The target was the sulfurtransferase TusA from Moraxellaceae.

Target sequence: MSQNTEQADKQTYEQTPNHTLDTKGLICPEPVMLLHKTIRKAAGGECIEVLATDPATTRDIPNFCRHLGHTLSLEQTLEDGSYRYLIIKKN

Starting nanobody (VHH), numbered sequentially along the chain: QVKLEESGGGLVQAGRSLRLSCAASEHLDGYDFLGWFRQAPGKERESVAVIITDSGFPSYADSVKGRFTISRDNAKKTLYLQMNSLKPEDTAVYYCAANYDDGGDYDSWGQGTQVTVSS

Folding the sequences together gives this model.
């Protein structure tokens, strides 16, 4: 069974972020509080980029998206060990 | 502006529990999130727990996760913090706060309630 190469190159389908939220250096619950504020400013369907360093965000951000109905379209760990998320606000 | 008043603090032995209450003058549903914060002498104020009002989604500081629970009773216009397995390092003044997110900071803060945990 060959690999699914479409899954390996998500960047060609990545929506350009409408908002970027930098929470590097902050620990939960602060990244979630700031994400909620940013989501409030966004229109439905807009993309929010979140940058983080707290490992707790790998639990809290997916849970936040699931509970509030937003789409977590990207979750990646960058080479420096920080995290990057793309979130599409629900309509 | 909502008026917030904390209660339930006191002196308690390590390992015991306390429940803090935050009475609000207005309905809590109108805010984006509600939270508990604390400040120990000589330290900066830190976030302890927050709850997003629409969903009830909570988030906690790692130092209290598993021991503290944030909750609310909308009919009583009250936010709670259940604090179990208290440690001396939990000693602080505890504040409740509410935020109506129009891009600004916290809109309202209580005056605080002292929690002192003895060994």
């Amino acid at each position: 069974m060959s690999q699914n190469t479409e899954q390996a190159d998500k960047q060609t389908y990545e929506q350009t972020p409408n908002h970027t939220l930098d929470t590097k250096g902050l620990i939960c619950p602060e990244p979630v509080m700031l994400l909620h504020k940013t989501i409030r400013k966004a229109a439905g369907g807009e993309c929010i980029e979140v940058l983080a360093t707290d490992p707790a965000t790998t639990r809290d951000i997916p849970n936040f998206c699931r509970h509030l109905g937003h789409t977590l379209s990207l979750e990646q760990t960058l080479e420096d060990g920080s995290y990057r998320y793309l979130i599409i606000k629900k309509n | 502006q909502v008026k917030l008043e904390e209660s339930g603090g006191g002196l308690v032995q390590a390992g015991r529990s306390l429940r803090l209450s935050c009475a609000a003058s207005e309905h809590l549903d109108g805010y984006d999130f509600l939270g508990w914060f604390r400040q120990a002498p000589g330290k900066e104020r830190e976030s302890v727990a927050v709850i997003i009002t629409d969903s009830g989604f909570p988030s906690y500081a790692d130092s209290v996760k598993g021991r503290f629970t944030i909750s609310r009773d909308n009919a009583k216009k009250t936010l709670y913090l259940q604090m179990n397995s208290l440690k001396p390092e939990d000693t602080a003044v505890y504040y409740c706060a509410a935020n109506y997110d129009d891009g600004g900071d916290y809109d309202s803060w209580g005056q605080g309630t002292q929690v002192t945990v003895s060994s």

All structures and binding outcomes here were computed; none came from an assay.

## Round 1: D32W and F57D

Binding-wise, the D32W/F57D variant was predicted to be severely impaired relative to its parent, the starting design. In the parent, Asp32 in CDR1 formed a salt bridge with target Arg40, and Phe57 in CDR2 lay against target Val32, Asn63, Phe64 and His67. The variant could not be placed reliably, but losing an ion pair and putting a charge into a largely nonpolar patch were both plausible costs.

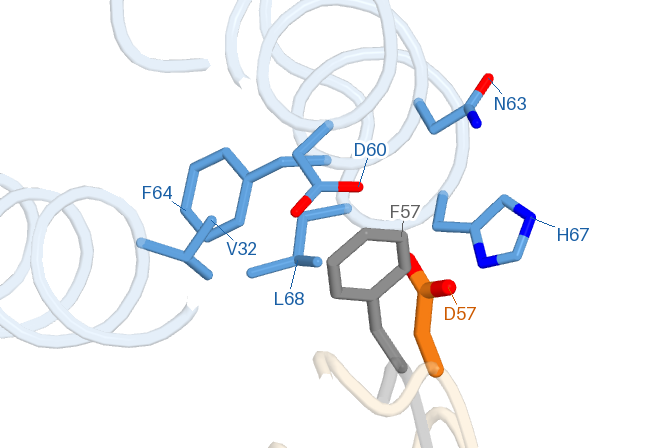
F57D, overlaid on the parent's pose near target Val32, Phe64 and His67, with the old side chain gray, the new one orange and target residues blue. In every panel, a dashed line is a polar contact in that particular model; some don't hold up in repeat predictions, and the text doesn't count them.

## Round 2: G104S and Y106L

The G104S/Y106L variant was judged likely to bind about as well as the parent, which was kept. In CDR3, Ser104 retained glycine's hydrogen bond to target Lys37, a backbone interaction that needed no particular side chain. Leu106 lost tyrosine's contact with target Met33, suggesting that this contact was dispensable.

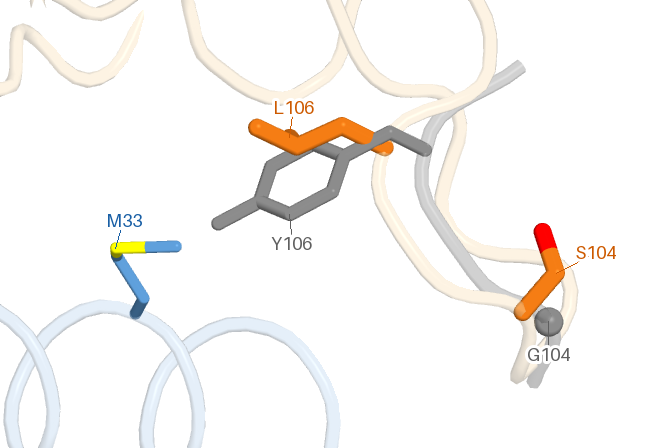
G104S and Y106L, shown with target Met33.

## Round 3: S55L and N99Y

With S55L and N99Y, predicted binding was diminished. The parent's Ser55 in CDR2 rested on target Leu68, while Asn99 in CDR3 grazed target Lys37. Larger side chains may have crowded these sites, but no dependable pose emerged to show this.

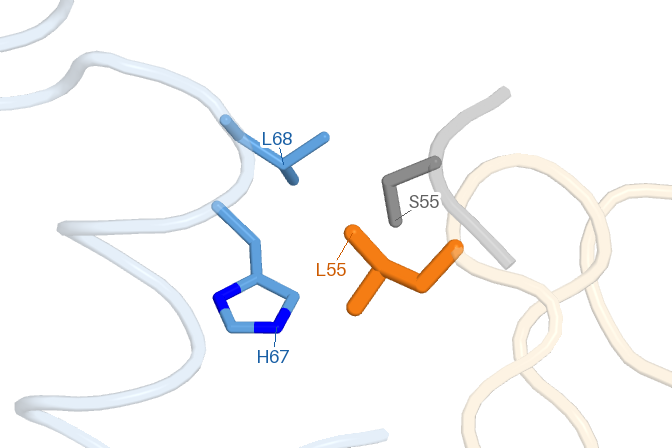
S55L beside target His67 and Leu68.

## Round 4: S55M and F57M

The computed effect of S55M and F57M on binding was detrimental, and the variant's position on the target was uncertain. Methionine kept binder position 57 hydrophobic but lacked the flat ring that had met target Phe64 and His67. The longer side chain at position 55, by target Leu68, could also have been responsible.

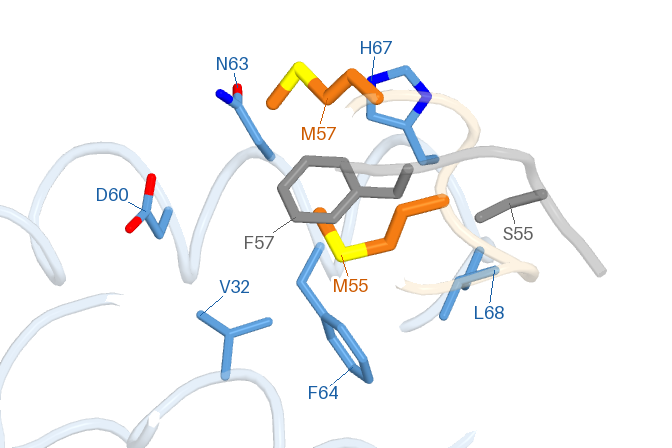
F57M and S55M near target Val32, Phe64, His67 and Leu68.

## Round 5: D32E and G103A

In silico, the D32E/G103A variant's affinity improved over the parent's. Where Asp32 had reached only target Arg40, Glu32 formed salt bridges with both Lys37 and Arg40 and lay against target His36. Its extra methylene probably helped it span this basic patch.

In CDR3, Ala103 made a backbone hydrogen bond to target Lys37, where glycine had no stable contact. Binder Ser55 gained another to target His67. Both mutations were carried forward as the new parent, their separate contributions unresolved.

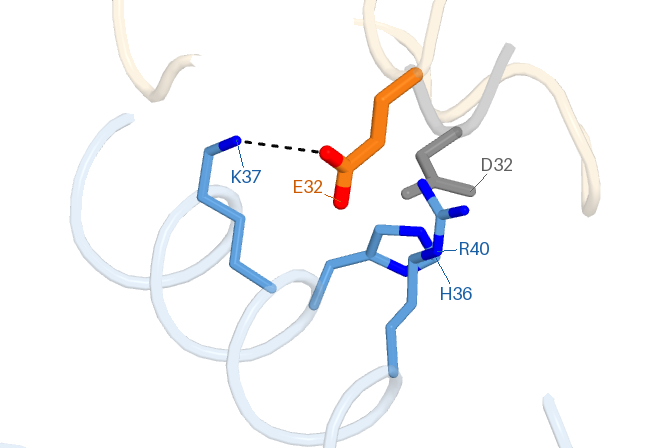
D32E with target His36, Lys37 and Arg40.

## Round 6: S59T and G104P

Binding-wise, the S59T/G104P variant was modelled as impaired. In CDR2, Thr59 kept serine's packing on target Pro29 and Val32 but lost its hydrogen bond to target Asp60. Binder Pro104, like the glycine before it, only brushed target Lys37. The bond from binder Ser55 to target His67 also vanished, so proline might have done harm indirectly, by constraining the backbone.

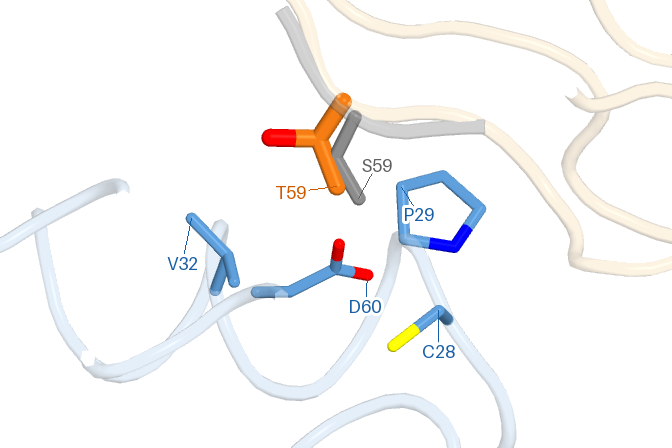
S59T with target Cys28, Pro29, Val32 and Asp60.

## Round 7: S55K and S59G

The S55K/S59G variant was expected to bind far less avidly than the parent. No trustworthy pose was obtained. Glycine removed the side chain that had bonded to target Asp60 and touched Pro29 and Val32. Lysine put a long, charged group where serine had fitted against target His67 and Leu68. Either change could have disturbed the seating of CDR2.

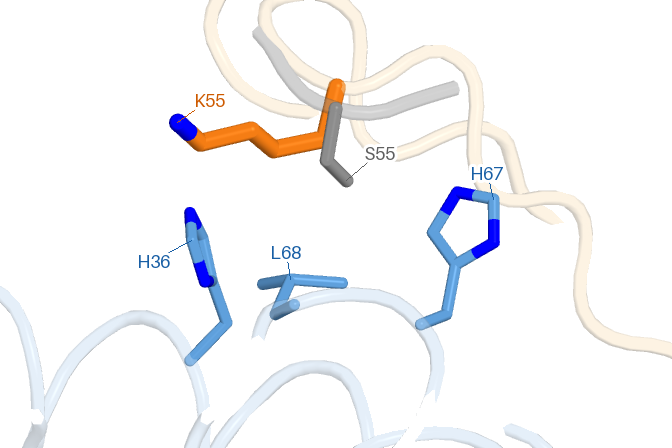
S55K near target His36, His67 and Leu68.

## Round 8: S59T and A103P

With S59T and A103P, predicted binding was preserved, and the parent stayed in place. Binder Thr59 touched only target Val32, losing Pro29 and the bond to Asp60. Binder Pro103 traded alanine's backbone bond to target Lys37 for packing on Leu34 and Lys37. Either the lost bonds mattered little or the new packing offset them. S59T alone therefore seemed an insufficient explanation for round 6.

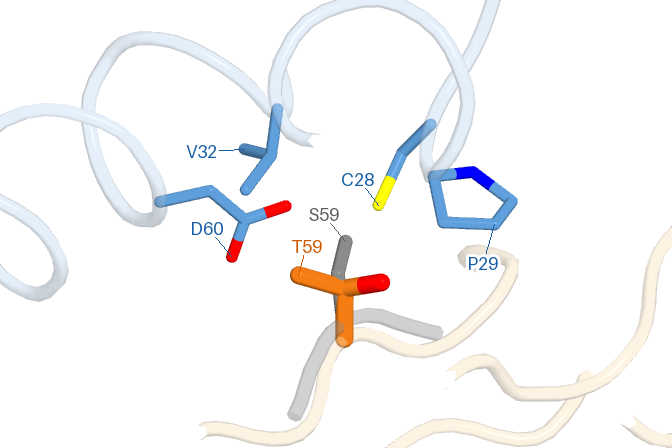
S59T near target Pro29, Val32 and Asp60.

## Round 9: V50L and D101P

The modelled effect of V50L and D101P on binding was strongly favorable. In CDR2, Leu50 met the same target residues as valine, Pro29 and Met33, but its longer side chain may have filled that nonpolar space better.

In CDR3, Asp101 had made no lasting contact, and Pro101 merely skimmed target Arg40. Binder Asn99, however, gained a hydrogen bond to target Lys37, suggesting that proline helped organize the loop. The variant became the parent, with both mutations carried forward.

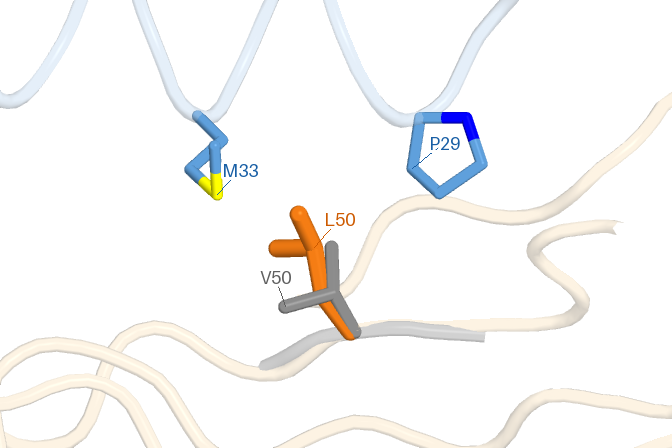
V50L with target Pro29 and Met33.

## Round 10: L50V and Y106F

In silico, the L50V/Y106F variant's affinity declined relative to the parent's. Binder Val50 still touched target Pro29 and Met33, and binder Phe106 still touched Met33, so the contacts did not explain the drop. Since position 106 had tolerated leucine in round 2, the shorter side chain at 50 was the likelier cause.

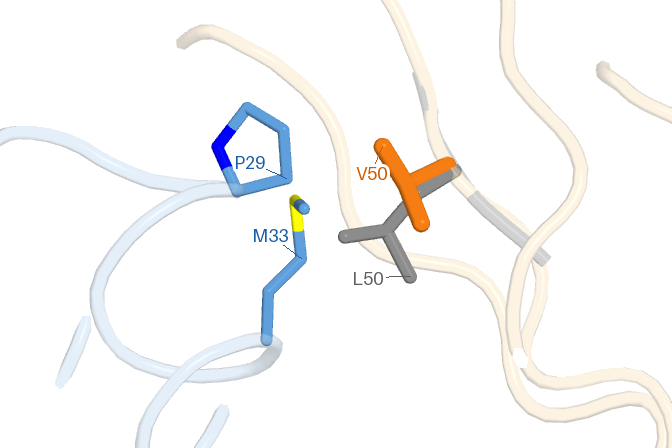
L50V with target Pro29 and Met33.

## Round 11: F57T and N99D

Binding-wise, the F57T/N99D variant was computed to be greatly impaired, and its pose was unresolved. Threonine was probably too small to replace binder Phe57, which by now also reached target Leu68. Binder Asp99 might in principle have paired with target Lys37, asparagine's hydrogen-bond partner, but any such benefit did not rescue the variant.

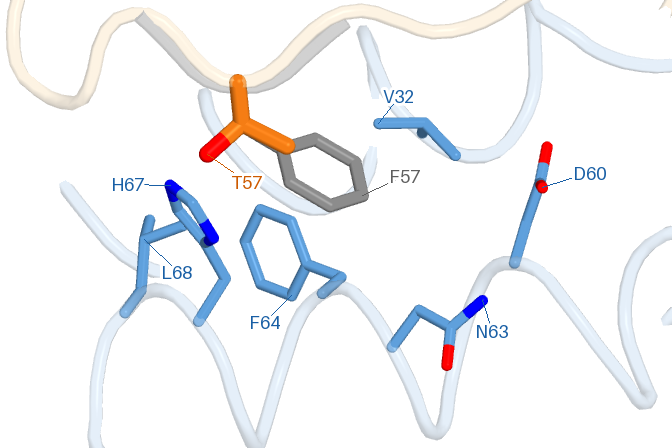
F57T, overlaid on the parent's pose near target Val32, Phe64, His67 and Leu68.

## Round 12: E32L and L50Y

The E32L/L50Y variant was predicted to bind much less avidly than the parent. Binder Leu32 still lay on target His36 and Arg40 but could make neither glutamate's hydrogen bond to His36 nor its salt bridge to Lys37. Binder Tyr50 kept target Pro29 but left Met33, reaching Cys28 and hydrogen-bonding to Asp60.

The nanobody shifted, perhaps to accommodate the ring. It gained some contacts, but binder Phe33, Ile52 and Ser55 lost target Lys37, His36 and Leu68, respectively.

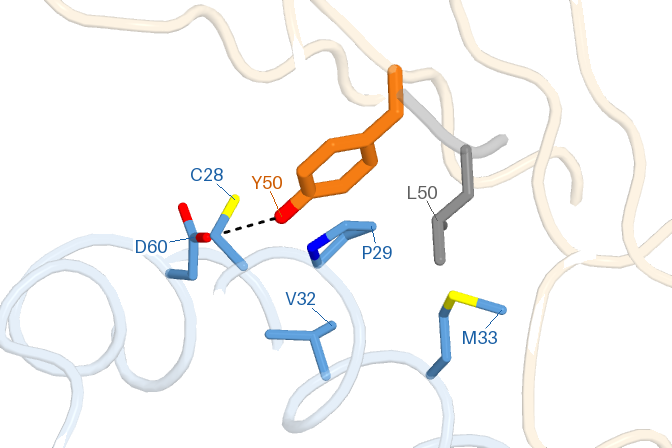
L50Y among target Cys28, Pro29, Met33 and Asp60.

## Round 13: F57E and Y106D

With F57E and Y106D, computed binding was sharply diminished, and no credible placement was found. Two acids replaced rings that had covered the target's Phe64 patch and Met33. Burying a carboxylate without a partner is costly, and the earlier rounds pointed to binder position 57 as the more sensitive site.

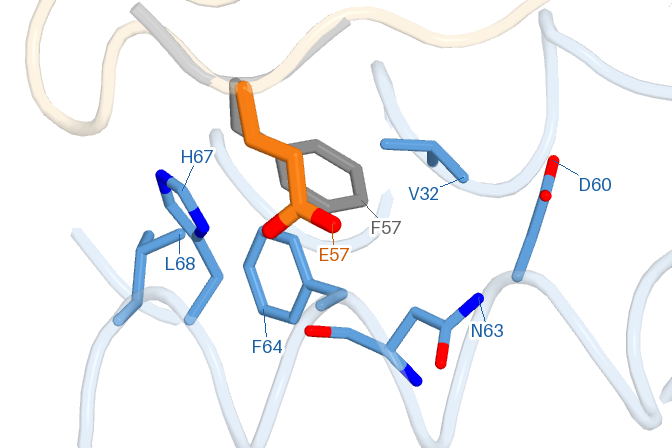
F57E, overlaid on the parent's pose near target Val32, Asp60, Phe64 and His67.

## Round 14: N99W and P101D

The predicted effect of N99W and P101D on binding was highly detrimental. Binder Trp99 packed against target Met33 and Lys37 in place of asparagine's hydrogen bond, and Asp101 lost proline's faint contact with target Arg40. Lys37 also lost its salt bridge to binder Glu32 and its bond to the Ala103 backbone. Added packing apparently could not replace this polar network.

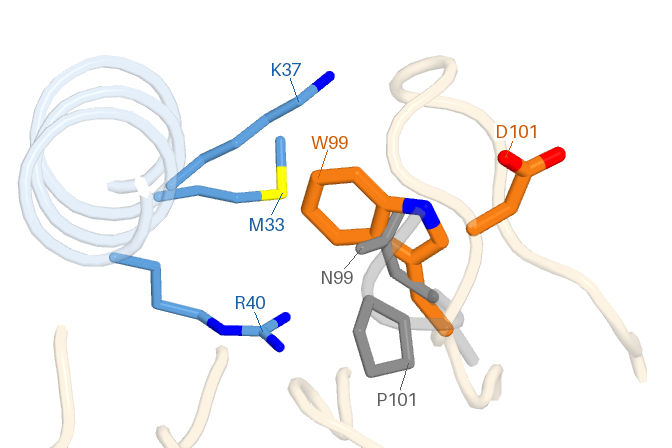
N99W and P101D with target Met33, Lys37 and Arg40.

## Round 15: F33E and D54Y

In silico, the F33E/D54Y variant's affinity fell far below the parent's. In CDR1, Phe33 had covered target Met33, His36 and Lys37, whereas Glu33 formed a salt bridge with target Arg40. In CDR2, Asp54 had scarcely reached target His36; Tyr54 hydrogen-bonded to it and packed against it, Phe64, His67 and Leu68. These contacts belonged to a different pose, and presumably did not repay the loss of the original fit.

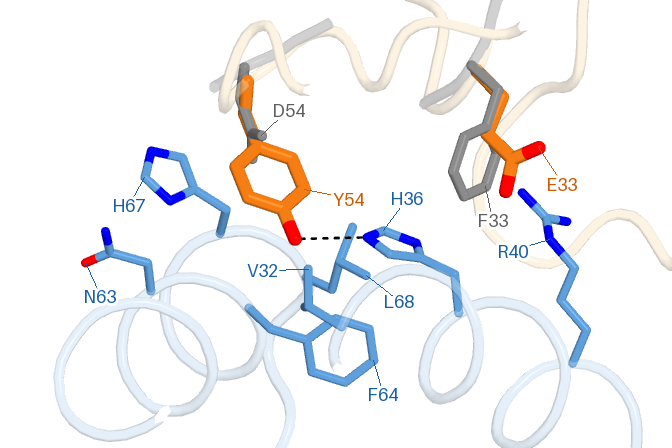
D54Y and F33E near target His36, Arg40, Phe64 and His67, with the parent overlaid on the new pose.

## Round 16: F57V and S59T

Binding-wise, the F57V/S59T variant was predicted to be badly impaired. Of phenylalanine's partners, binder Val57 retained only target His67. Binder Thr59 touched target Pro29, Val32 and Asp60 without serine's hydrogen bond. Because S59T had been tolerated in round 8, the missing ring was the stronger suspect.

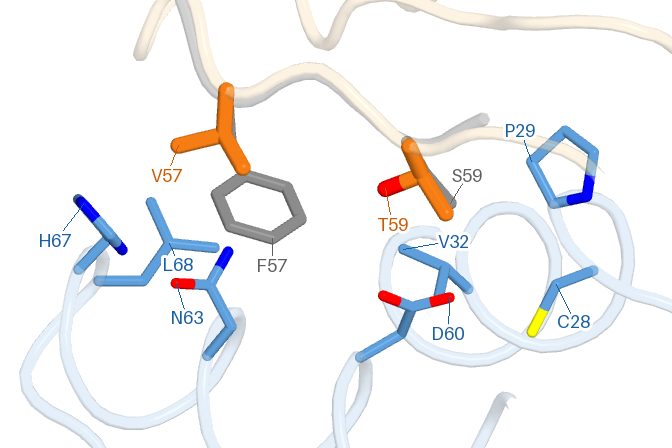
F57V and S59T near target Pro29, Val32, Asp60 and His67.

## Round 17: E32D and L50N

The E32D/L50N variant was expected to bind far less avidly than the parent. Binder Asp32 paired with target Arg40, giving up glutamate's links to His36 and Lys37. Binder Asn50 kept leucine's neighbors, target Pro29 and Met33, but offered them a polar amide, probably a poor match. Binder Ser59 also lost target Val32 and its bond to Asp60.

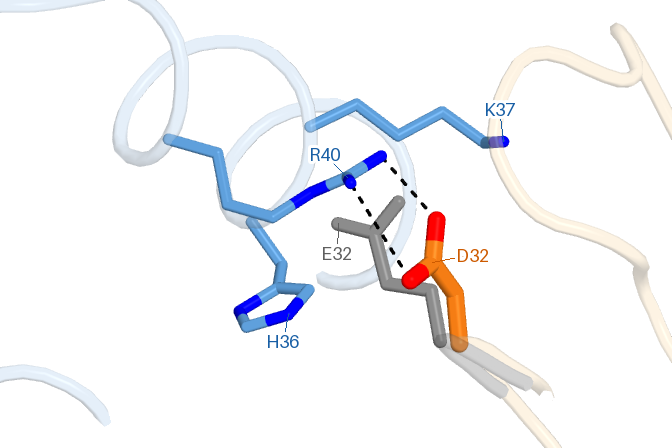
E32D with target His36, Lys37 and Arg40.

## The final design and the target's preferences

The best design was the round 9 variant, carrying D32E, V50L, D101P and G103A. Its predicted binding was far better than the starting design's, with moderate confidence in the modelled interface.

Final sequence: QVKLEESGGGLVQAGRSLRLSCAASEHLDGYEFLGWFRQAPGKERESVALIITDSGFPSYADSVKGRFTISRDNAKKTLYLQMNSLKPEDTAVYYCAANYPDAGDYDSWGQGTQVTVSS

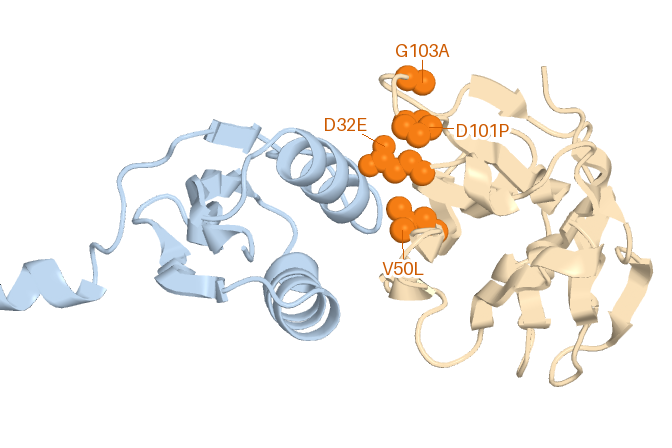
The final complex, with the target pale blue, the binder pale orange and side chains that differ from the start as orange spheres.

The predictions favored a hydrophobic center on the binder: Phe57 against target Val32, Phe64, His67 and Leu68; Leu50 against Pro29 and Met33; and Phe33 across Met33, His36 and Lys37. Beside it, they favored polar partners for target Lys37, namely binder Glu32, Asn99 and the Ala103 backbone, with Pro101 possibly shaping CDR3. Small serines suited binder positions 55 and 59, although 59 could accept threonine and 106 could accept leucine.

The predictions disfavored variants that removed the ring at binder position 57 or 33, enlarged 55 or 99, put tyrosine or asparagine at 50, or dropped the acid at 32. Because mutations always came in pairs, each of these single-position preferences remained an inference.